The target was the DUF4258 domain-containing protein from Spiroplasma.

Target sequence, possibly a single domain (residues cited without a prefix): MSFYYKHKYGFSTHAIHRIKQRLNLKEEDEFKLKDIIIDMIDNSSYSFQTSKTIYIKSRKNDIYFVVDIITNTIITATKISPHKQLELLEKDV

Starting antibody Fv (heavy chain H: and light chain L:, each numbered sequentially): VH: EVQLQQSGAELVKPGASVKLSCTASGFTSTLGVYHWVKQRPEQGLEWIGRINTQRGTIKYDPKFQGKATITADTSSNTAYLQLSSLTSEDTAVYYCARDNGLQYWGQGTTLTVSS VL: DIVLTQSQKFMSTSVGDRVSVTCKASQNIGDELAWYQQKPGQSPKALIYSASNRYSGVPDRFTGSGSGTDFTLTISNVQSEDLAEYFCQQLDSYPYTFGGGTKLEIK

This is the structural model for those sequences.
């Protein structure tokens, strides 16, 4: 039988505040807010990645969670259009 | 080039188990989200489940709980689908697919369960 | 489980035409819908993610539209190689169910 451990997420300085604002999340309790954000990330239907960053689709427009692949650190949520997605993939170092 | 190479066709008897494989090559990351999909003639496509090897999580359609076991070996870039207690209802083509979303699809593995 | 209904099981069209394949969800799924093409004897090919975004390499004659419960895949300037079965899939809630498919024939 095989199983996998769920890796812990970190949050960069101010990440929770930025995500709350950009996704218009109404929860005020920071611990509950972290849980909401992690649940959104874990259940996202779509992501794309560069060598250093994974971009995980949110439910709001073209807003994506930005996560550092190496550290599993949630940095922010930001708008990434389909055109910007192609640009990020083309410029990946 | 990005590829998902699936294991070869299987002919098995009812009651047996089988383990199908899906090997990824050409991806920038050895970690990803693999999906398994069943297709029977005239029955369309059925989602079985997914394994997220970055997060270490697995999800199943409840109707495949107990029938299907999804695993992966990240060192070999391979996802597996094990099907147990096989019946004629398990005769199908099985696809693996991998991110972004279900962008990349394997060639399919035909499983035939016959007495 | 979310049911996706593709009301037309079969459609017939001619090269150069515009055709629309519909998909109706049993509940609001936002933009969490994907479209796939499966040509005879082949694996599915991903066309559209998030209701309206084309995957790289998909011709721009394939257009996805809709949100909520009603979704459409429109194929403009239909080509002979568009002979295929088209499936929608919802990715809003587990299990990620598929529509029943629409087989497009080219006259």
């Amino acid at each position: 039988m095989s199983f996998y451990y769920k890796h812990k997420y970190g949050f960069s300085t101010h990440a929770i505040h930025r995500i709350k604002q950009r996704l218009n999340l109404k929860e005020e309790d920071e611990f509950k807010l972290k849980d909401i954000i992690i649940d959104m990330i874990d259940n996202s239907s779509y992501s794309f990645q560069t060598s250093k960053t994974i971009y995980i689709k949110s439910r709001k427009n073209d807003i994506y969670f930005v996560v550092d692949i190496i550290t599993n650190t949630i940095i922010t949520a930001t708008k990434i259009s389909p055109h910007k997605q192609l640009e990020l993939l083309e410029k990946d170092v | 080039e990005v590829q998902l190479q699936q294991s070869g066709a299987e002919l098995v008897k009812p009651g047996a188990s089988v383990k199908l494989s899906c090997t990824a090559s050409g991806f920038t990351s050895t970690l990803g989200v693999y999906h398994w999909v069943k297709q029977r003639p005239e029955q369309g496509l059925e989602w079985i489940g997914r394994i997220n090897t970055q997060r270490g999580t697995i999800k199943y359609d409840p109707k495949f709980q107990g029938k299907a076991t999804i695993t992966a070996d990240t060192s070999s870039n391979t996802a597996y689908l094990q099907l147990s207690s096989l019946t004629s209802e398990d005769t199908a083509v099985y696809y693996c697919a991998r991110d972004n979303g279900l962008q990349y699809w394997g060639q399919g593995t035909t499983l035939t369960v016959s007495s | 489980d979310i049911v996706l209904t593709q009301s037309q099981k079969f459609m017939s069209t001619s090269v150069g035409d515009r055709v629309s394949v519909t998909c109706k969800a049993s509940q609001n799924i936002g933009d969490e819908l994907a479209w796939y093409q499966q040509k005879p004897g082949q694996s599915p090919k991903a066309l559209i993610y998030s209701a309206s975004n084309r995957y790289s390499g998909v011709p721009d004659r394939f257009t996805g539209s809709g949100s909520g419960t009603d979704f459409t895949l429109t194929i403009s300037n239909v080509q002979s190689e568009d002979l295929a079965e088209y499936f929608c899939q919802q990715l809003d809630s587990y299990p990620y169910t598929f529509g029943g498919g629409t087989k497009l024939e080219i006259k």

Nothing was measured in the laboratory: the structures were predicted, and each effect was judged from the computed interface.

## Candidate 1: H:31 and H:54

The pair H:L31->Y + H:Q54->M was predicted to be helpful relative to the starting design, and it became the template, the best design so far and the basis for the next replacements. In CDR-H1, H:Y31 only grazed Q49, as the leucine had. In CDR-H2, H:Q54 had lain loosely beside H7, Q49, I69 and N72, whereas H:M54 packed against N72. The flexible, nonpolar methionine may have fitted this surface more closely, although the contributions of the two replacements were not separated.

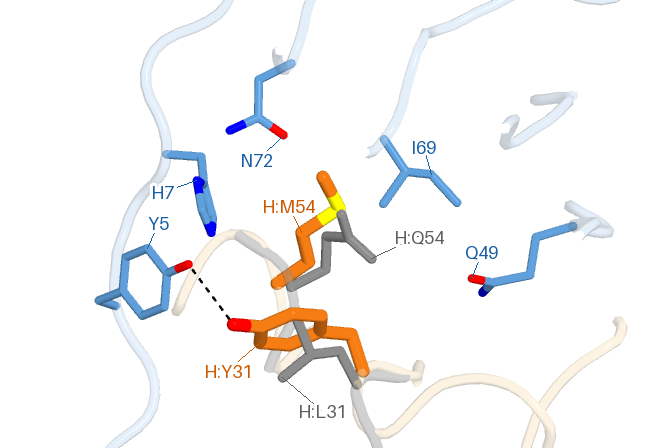
H:Q54->M and H:L31->Y near H7, Q49, I69 and N72, with old side chains in gray, new ones in orange and target residues in blue. These views use one predicted model apiece and draw its polar contacts as dashes; the text follows the consensus of the predictions, so the two can differ.

## Candidate 2: H:100 and L:96

The predicted effect of H:N100->L + L:Y96->R was neutral, and the template was kept. In CDR-H3, H:N100 had rested against Y46, S47 and F48, and the leucine exchanged F48 for S44. In CDR-L3, L:R96 formed hydrogen bonds to the backbone of N43 and S44, which the tyrosine had only brushed. However, L:Y94 lost its hydrogen bond to N43, so gains and losses may have cancelled.

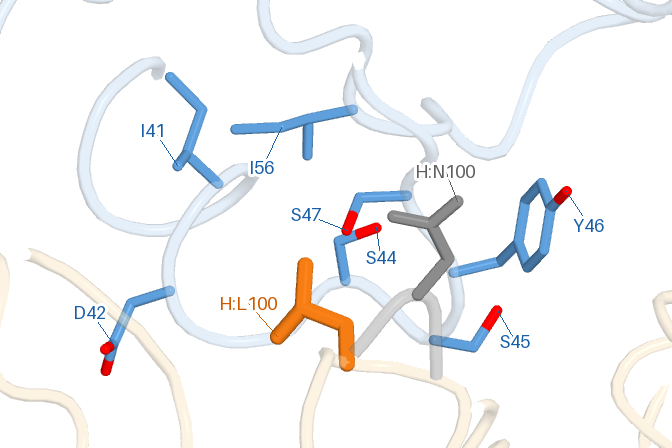
H:N100->L beside S44, Y46 and S47, with the old binder superimposed on the new pose.

## Candidate 3: H:55

The calculation favored H:R55->L, which was carried into the template. This CDR-H2 arginine had formed a salt bridge with D42 and a hydrogen bond to the H7 backbone, but in packing against K6 and Y9 it had brought its positive charge close to that of K6. Leucine gave up the polar contacts and settled against H7, Y9, I38 and D42. Relief of repulsion and a better nonpolar fit plausibly outweighed the lost bonds. Elsewhere, H:S29 gained packing with I69, H:T57 gained packing with D42 and L:S50 formed a hydrogen bond to K57, while the L:D92 backbone lost its bond to R59.

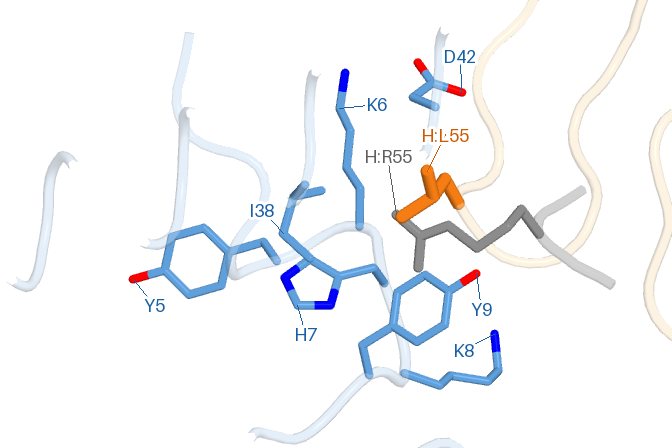
H:R55->L among K6, H7, Y9, I38 and D42.

## Candidate 4: H:57 and L:53

Together, H:T57->N + L:N53->M were predicted to be very harmful and were discarded. In the template, H:T57 lay against D42 and hydrogen-bonded to it, while L:N53 in CDR-L2 touched P82. The candidate could not be placed reliably on the target, leaving no new contacts to interpret. Disturbance around D42 was one possible cause, but neither replacement was tested alone.

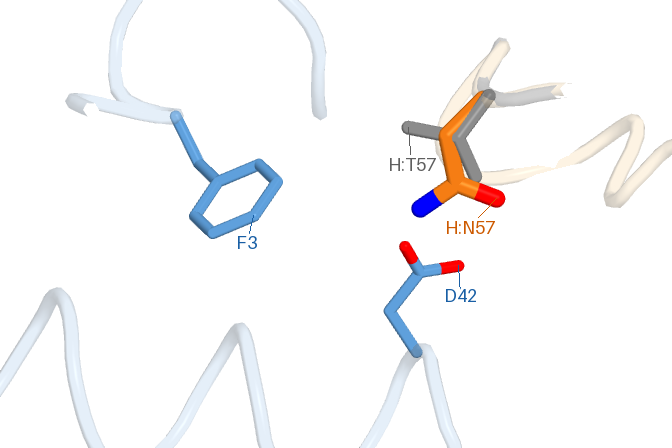
H:T57->N near F3 and D42, with the candidate superimposed on the template's pose.

## Candidate 5: H:50 and L:50

H:R50->H + L:S50->Y was strongly disfavored by the calculation and was not retained. H:R50 in CDR-H2 had held D42 through both a salt bridge and a hydrogen bond to its backbone. The shorter, mostly uncharged histidine made neither and scarcely reached S44. In CDR-L2, tyrosine packed against K57 where serine had formed a hydrogen bond, and H:M54 also lost its packing with N72. Either loss of polar contacts could have contributed.

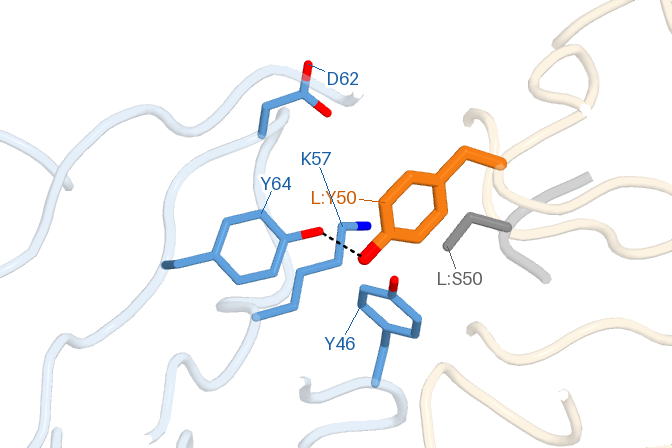
L:S50->Y with Y46, K57, D62 and Y64.

## Candidate 6: L:53

L:N53->R was predicted to be harmless, but brought no gain and left the template unchanged. Arginine preserved the contact with P82 and added a salt bridge to D62. Such a bridge may return little when it must pay for ordering a long side chain and displacing water from both charges.

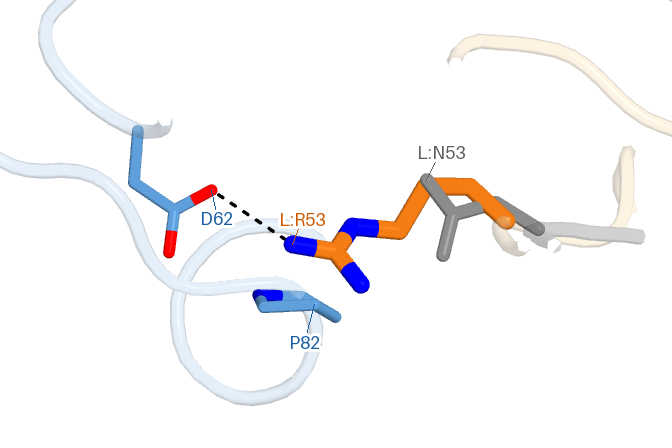
L:N53->R beside D62 and P82.

## Candidate 7: L:50

For L:S50->D, the predicted effect was strongly negative, so serine stayed. An aspartate might have been expected to pair with K57, the serine's hydrogen-bond partner, but it instead lay near the negatively charged D62. The binder shifted on the target, and H:M54 no longer packed against N72. Repulsion from D62 was a likely cause, illustrating why an added charge has to suit all of its neighbors.

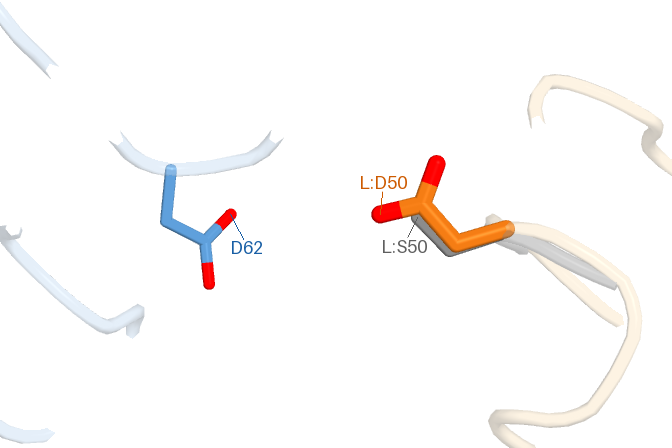
L:S50->D near D62, with the old binder superimposed on the new pose.

## Candidate 8: H:54

The calculation disfavored H:M54->F, and methionine was retained. In the template it lay against K8, Y9 and N72, and phenylalanine exchanged K8 for V67. H:S29 lost its packing with I69, although the L:D92 backbone regained its bond to R59. The rigid ring may have adapted less well than the flexible methionine, but the contacts gave no decisive explanation.

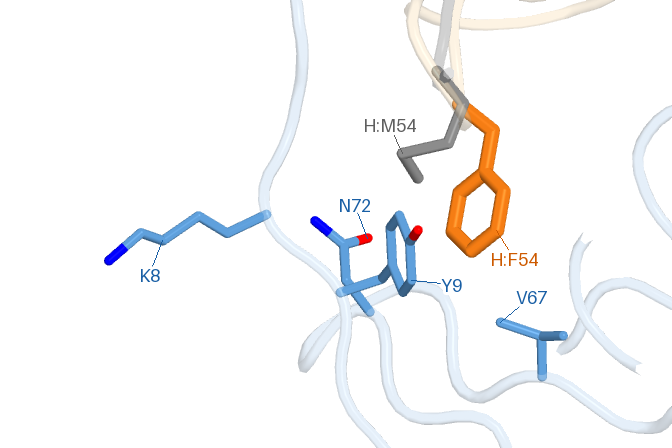
H:M54->F among K8, Y9, V67 and N72.

## Candidate 9: H:55 and L:31

The combination H:L55->A + L:D31->E was predicted to be very harmful and was dropped. Alanine only skimmed H7, Y9 and D42 and did not reach I38, all of which leucine had covered. In CDR-L1, L:D31 had formed a salt bridge with K57, whereas the longer glutamate found no stable partner despite its identical charge. L:S50 also lost its bond to K57, and new hydrogen bonds from H:S29 to Q49 and from the L:D92 backbone to R59 did not compensate. Both the reduced packing and the looser hold on K57 may have mattered.

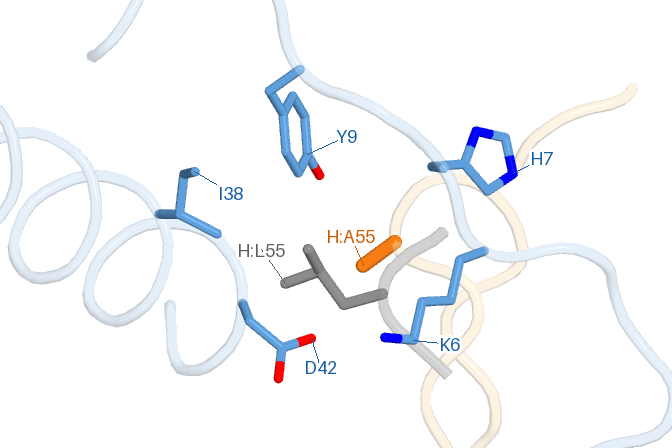
H:L55->A with H7, Y9, I38 and D42.

## Candidate 10: L:49 and L:50

A large negative effect was predicted for L:Y49->I + L:S50->W, and the template stood. The framework residue L:Y49 had leaned on Y46 and hydrogen-bonded to Q85, while L:S50 had bonded to K57. No dependable pose emerged for the candidate. Removing both hydroxyl groups, or forcing a bulky indole into the place of a serine, might have been responsible.

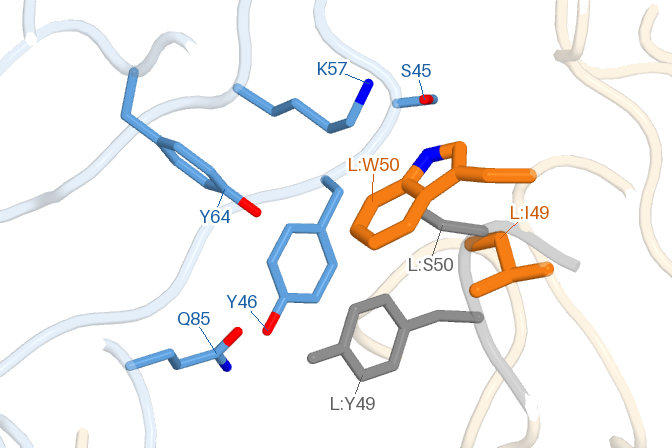
L:Y49->I and L:S50->W near Y46, K57, Y64 and Q85.

## Candidate 11: H:50 and L:96

The calculation strongly disfavored H:R50->Q + L:Y96->G, and neither replacement was kept. Glutamine removed the charge with which H:R50 had engaged D42, and glycine removed the tyrosine side chain at a position that hydrogen-bonded to R59 in the current template. The modelled placement was too uncertain to show new contacts, and the damage could not be divided between the two sites.

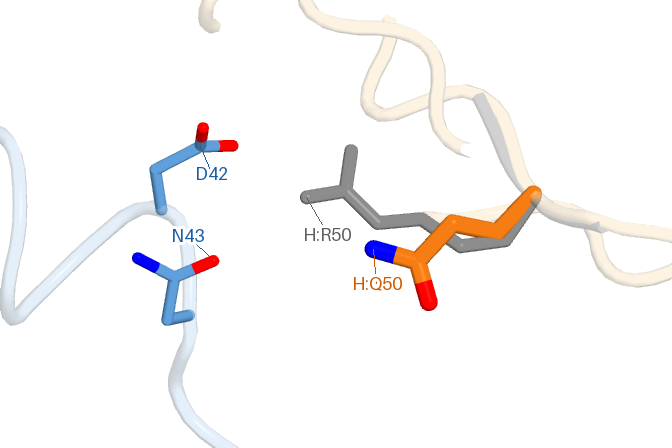
H:R50->Q near D42 and N43, with the candidate superimposed on the template's pose.

## Candidate 12: H:50

On its own, H:R50->L was predicted to be very harmful, and it was set aside. Again, no reliable pose was obtained. A leucine side chain could supply neither the salt bridge to D42 nor the hydrogen bond to its backbone. Because nothing else had changed, the result pointed to H:50 as a polar anchor of the modelled interface.

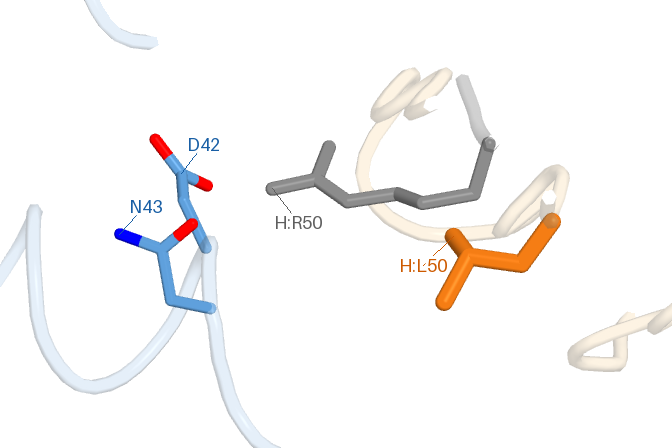
H:R50->L beside D42 and N43.

## Candidate 13: H:100

H:N100->V was neither favored nor disfavored by the calculation, so the template remained. Like asparagine, valine contacted Y46 and S47, but it met S44 and S45 in place of F48. Together with the leucine of candidate 2, this suggested that the site accepted aliphatic side chains without rewarding hydrophobicity alone.

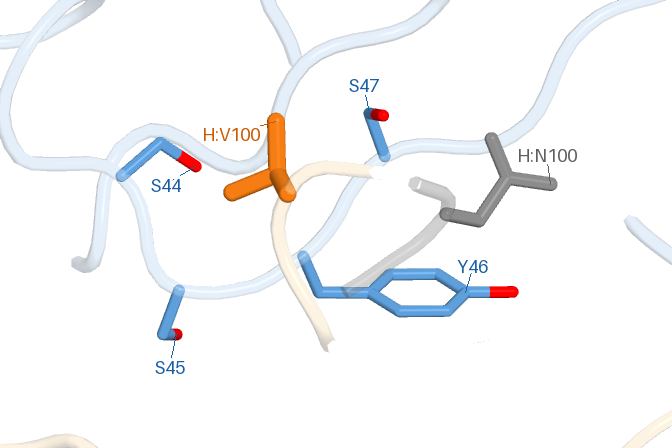
H:N100->V along S44, S45, Y46 and S47, with the old binder superimposed on the new pose.

## Candidate 14: H:31 and H:100

The predicted effect of H:Y31->I + H:N100->F was positive, and both replacements entered the template. H:Y31 had come to rest against K8, whereas isoleucine nestled against Y9, I54 and N72. H:F100 kept Y46 and S47, left F48, and reached I41, D42, S44 and I56. H:N52 also gained packing with D42. Both new side chains thus met target isoleucines, which suggested better burial of nonpolar surface. The ring packed with I41 and I56 as leucine and valine had not, although its share of the gain was not isolated.

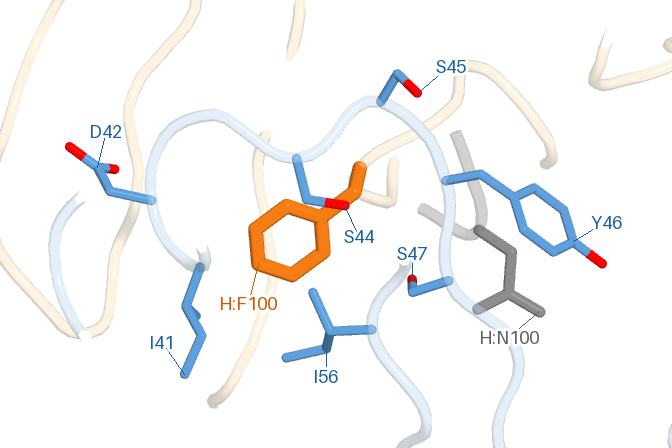
H:N100->F among I41, D42, S44, Y46, S47 and I56, with the old binder superimposed on the new pose.

## Candidate 15: H:55 and L:94

H:L55->R + L:Y94->F was predicted to be harmful and was not adopted. Arginine recovered its salt bridge with D42 and still lay against H7 and I38, but the packing with Y9 was lost, as was that of H:N52 with D42. In CDR-L3, removal of the tyrosine hydroxyl reduced a hydrogen bond with N43 to a glancing contact. The result agreed with the earlier preference for leucine at H:55, though the lost hydrogen bond may also have counted.

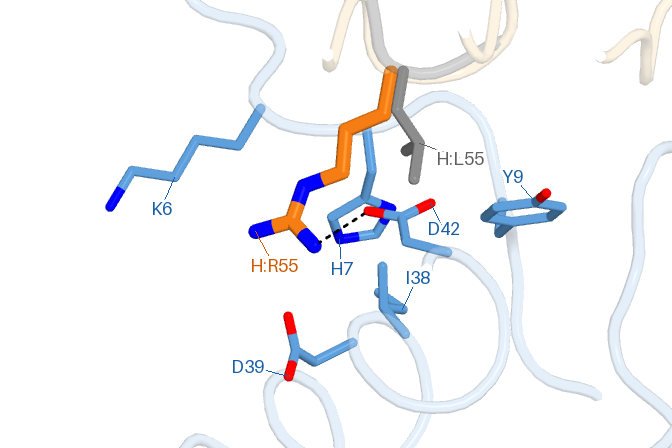
H:L55->R with H7, Y9, I38 and D42.

## Candidate 16: H:50

H:R50->K was predicted to be harmless, with no advantage that would have changed the template. Lysine kept the hydrogen bond to the D42 backbone but not the salt bridge. Elsewhere, H:T28 gained contacts with the T50 backbone and S51, and H:M54 with I41, while packing was lost between H:I31 and both Y9 and I54, and between H:N52 and D42. Set against histidine, glutamine and leucine, lysine suggested that a long, positively charged hydrogen-bond donor mattered more than the salt bridge itself.

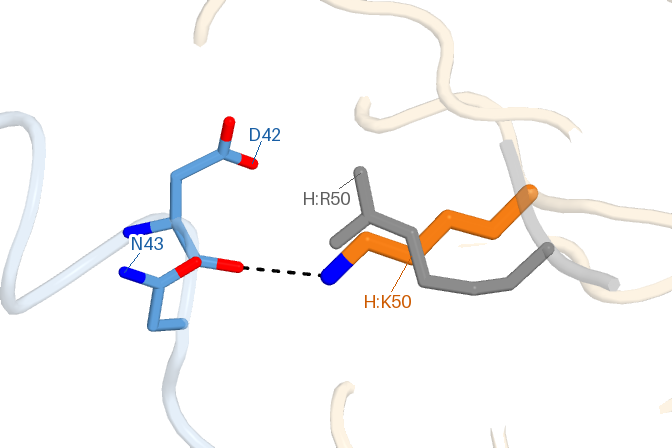
H:R50->K beside D42 and N43.

## The final design and the target's preferences

Candidate 14 was the best design overall. It differed from the start by H:L31->I + H:Q54->M + H:R55->L + H:N100->F, was strongly favored over it by the calculation, and had a confidently predicted interface.

Final sequence: VH: EVQLQQSGAELVKPGASVKLSCTASGFTSTIGVYHWVKQRPEQGLEWIGRINTMLGTIKYDPKFQGKATITADTSSNTAYLQLSSLTSEDTAVYYCARDFGLQYWGQGTTLTVSS VL: DIVLTQSQKFMSTSVGDRVSVTCKASQNIGDELAWYQQKPGQSPKALIYSASNRYSGVPDRFTGSGSGTDFTLTISNVQSEDLAEYFCQQLDSYPYTFGGGTKLEIK

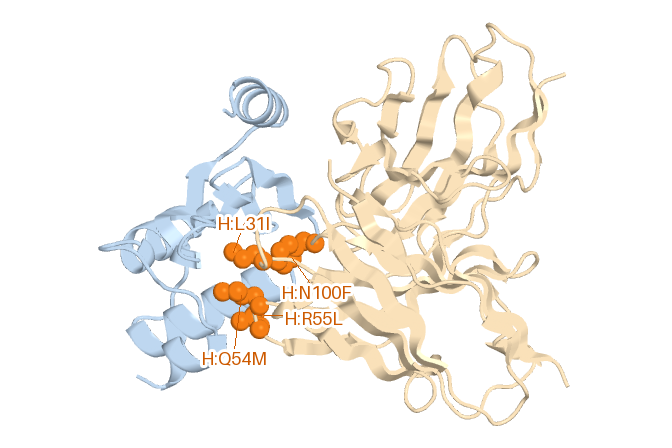
The whole final complex, with the target in pale blue, the binder in pale orange and side chains that differ from the start as orange spheres.

The predictions favored nonpolar heavy-chain packing around a polar hold on D42. That hold came from H:R50, for which lysine could stand in, supported by hydrogen bonds from H:N52 and H:T57. Around it, the preferred side chains were leucine at H:55 against H7, Y9 and I38, and flexible methionine at H:54 against K8, Y9 and N72. Isoleucine at H:31 and phenylalanine at H:100 were favored as a pair, the former reaching I54 and the latter I41 and I56.

On the light chain, the predictions favored keeping the original, largely polar contacts: acidic L:D31 and L:E32 with K57, L:E32 and L:Y96 with R59, a small neutral hydroxyl at L:50 with K57, L:Y49 with Y46 and Q85, and L:Y94 with N43. The clearest choices to avoid were leucine at H:50, aspartate at L:50 near D62, arginine at H:55 and phenylalanine at H:54. Histidine or glutamine at H:50, alanine at H:55 and bulky aromatics at L:50 were also disfavored, although each was examined only alongside a second replacement.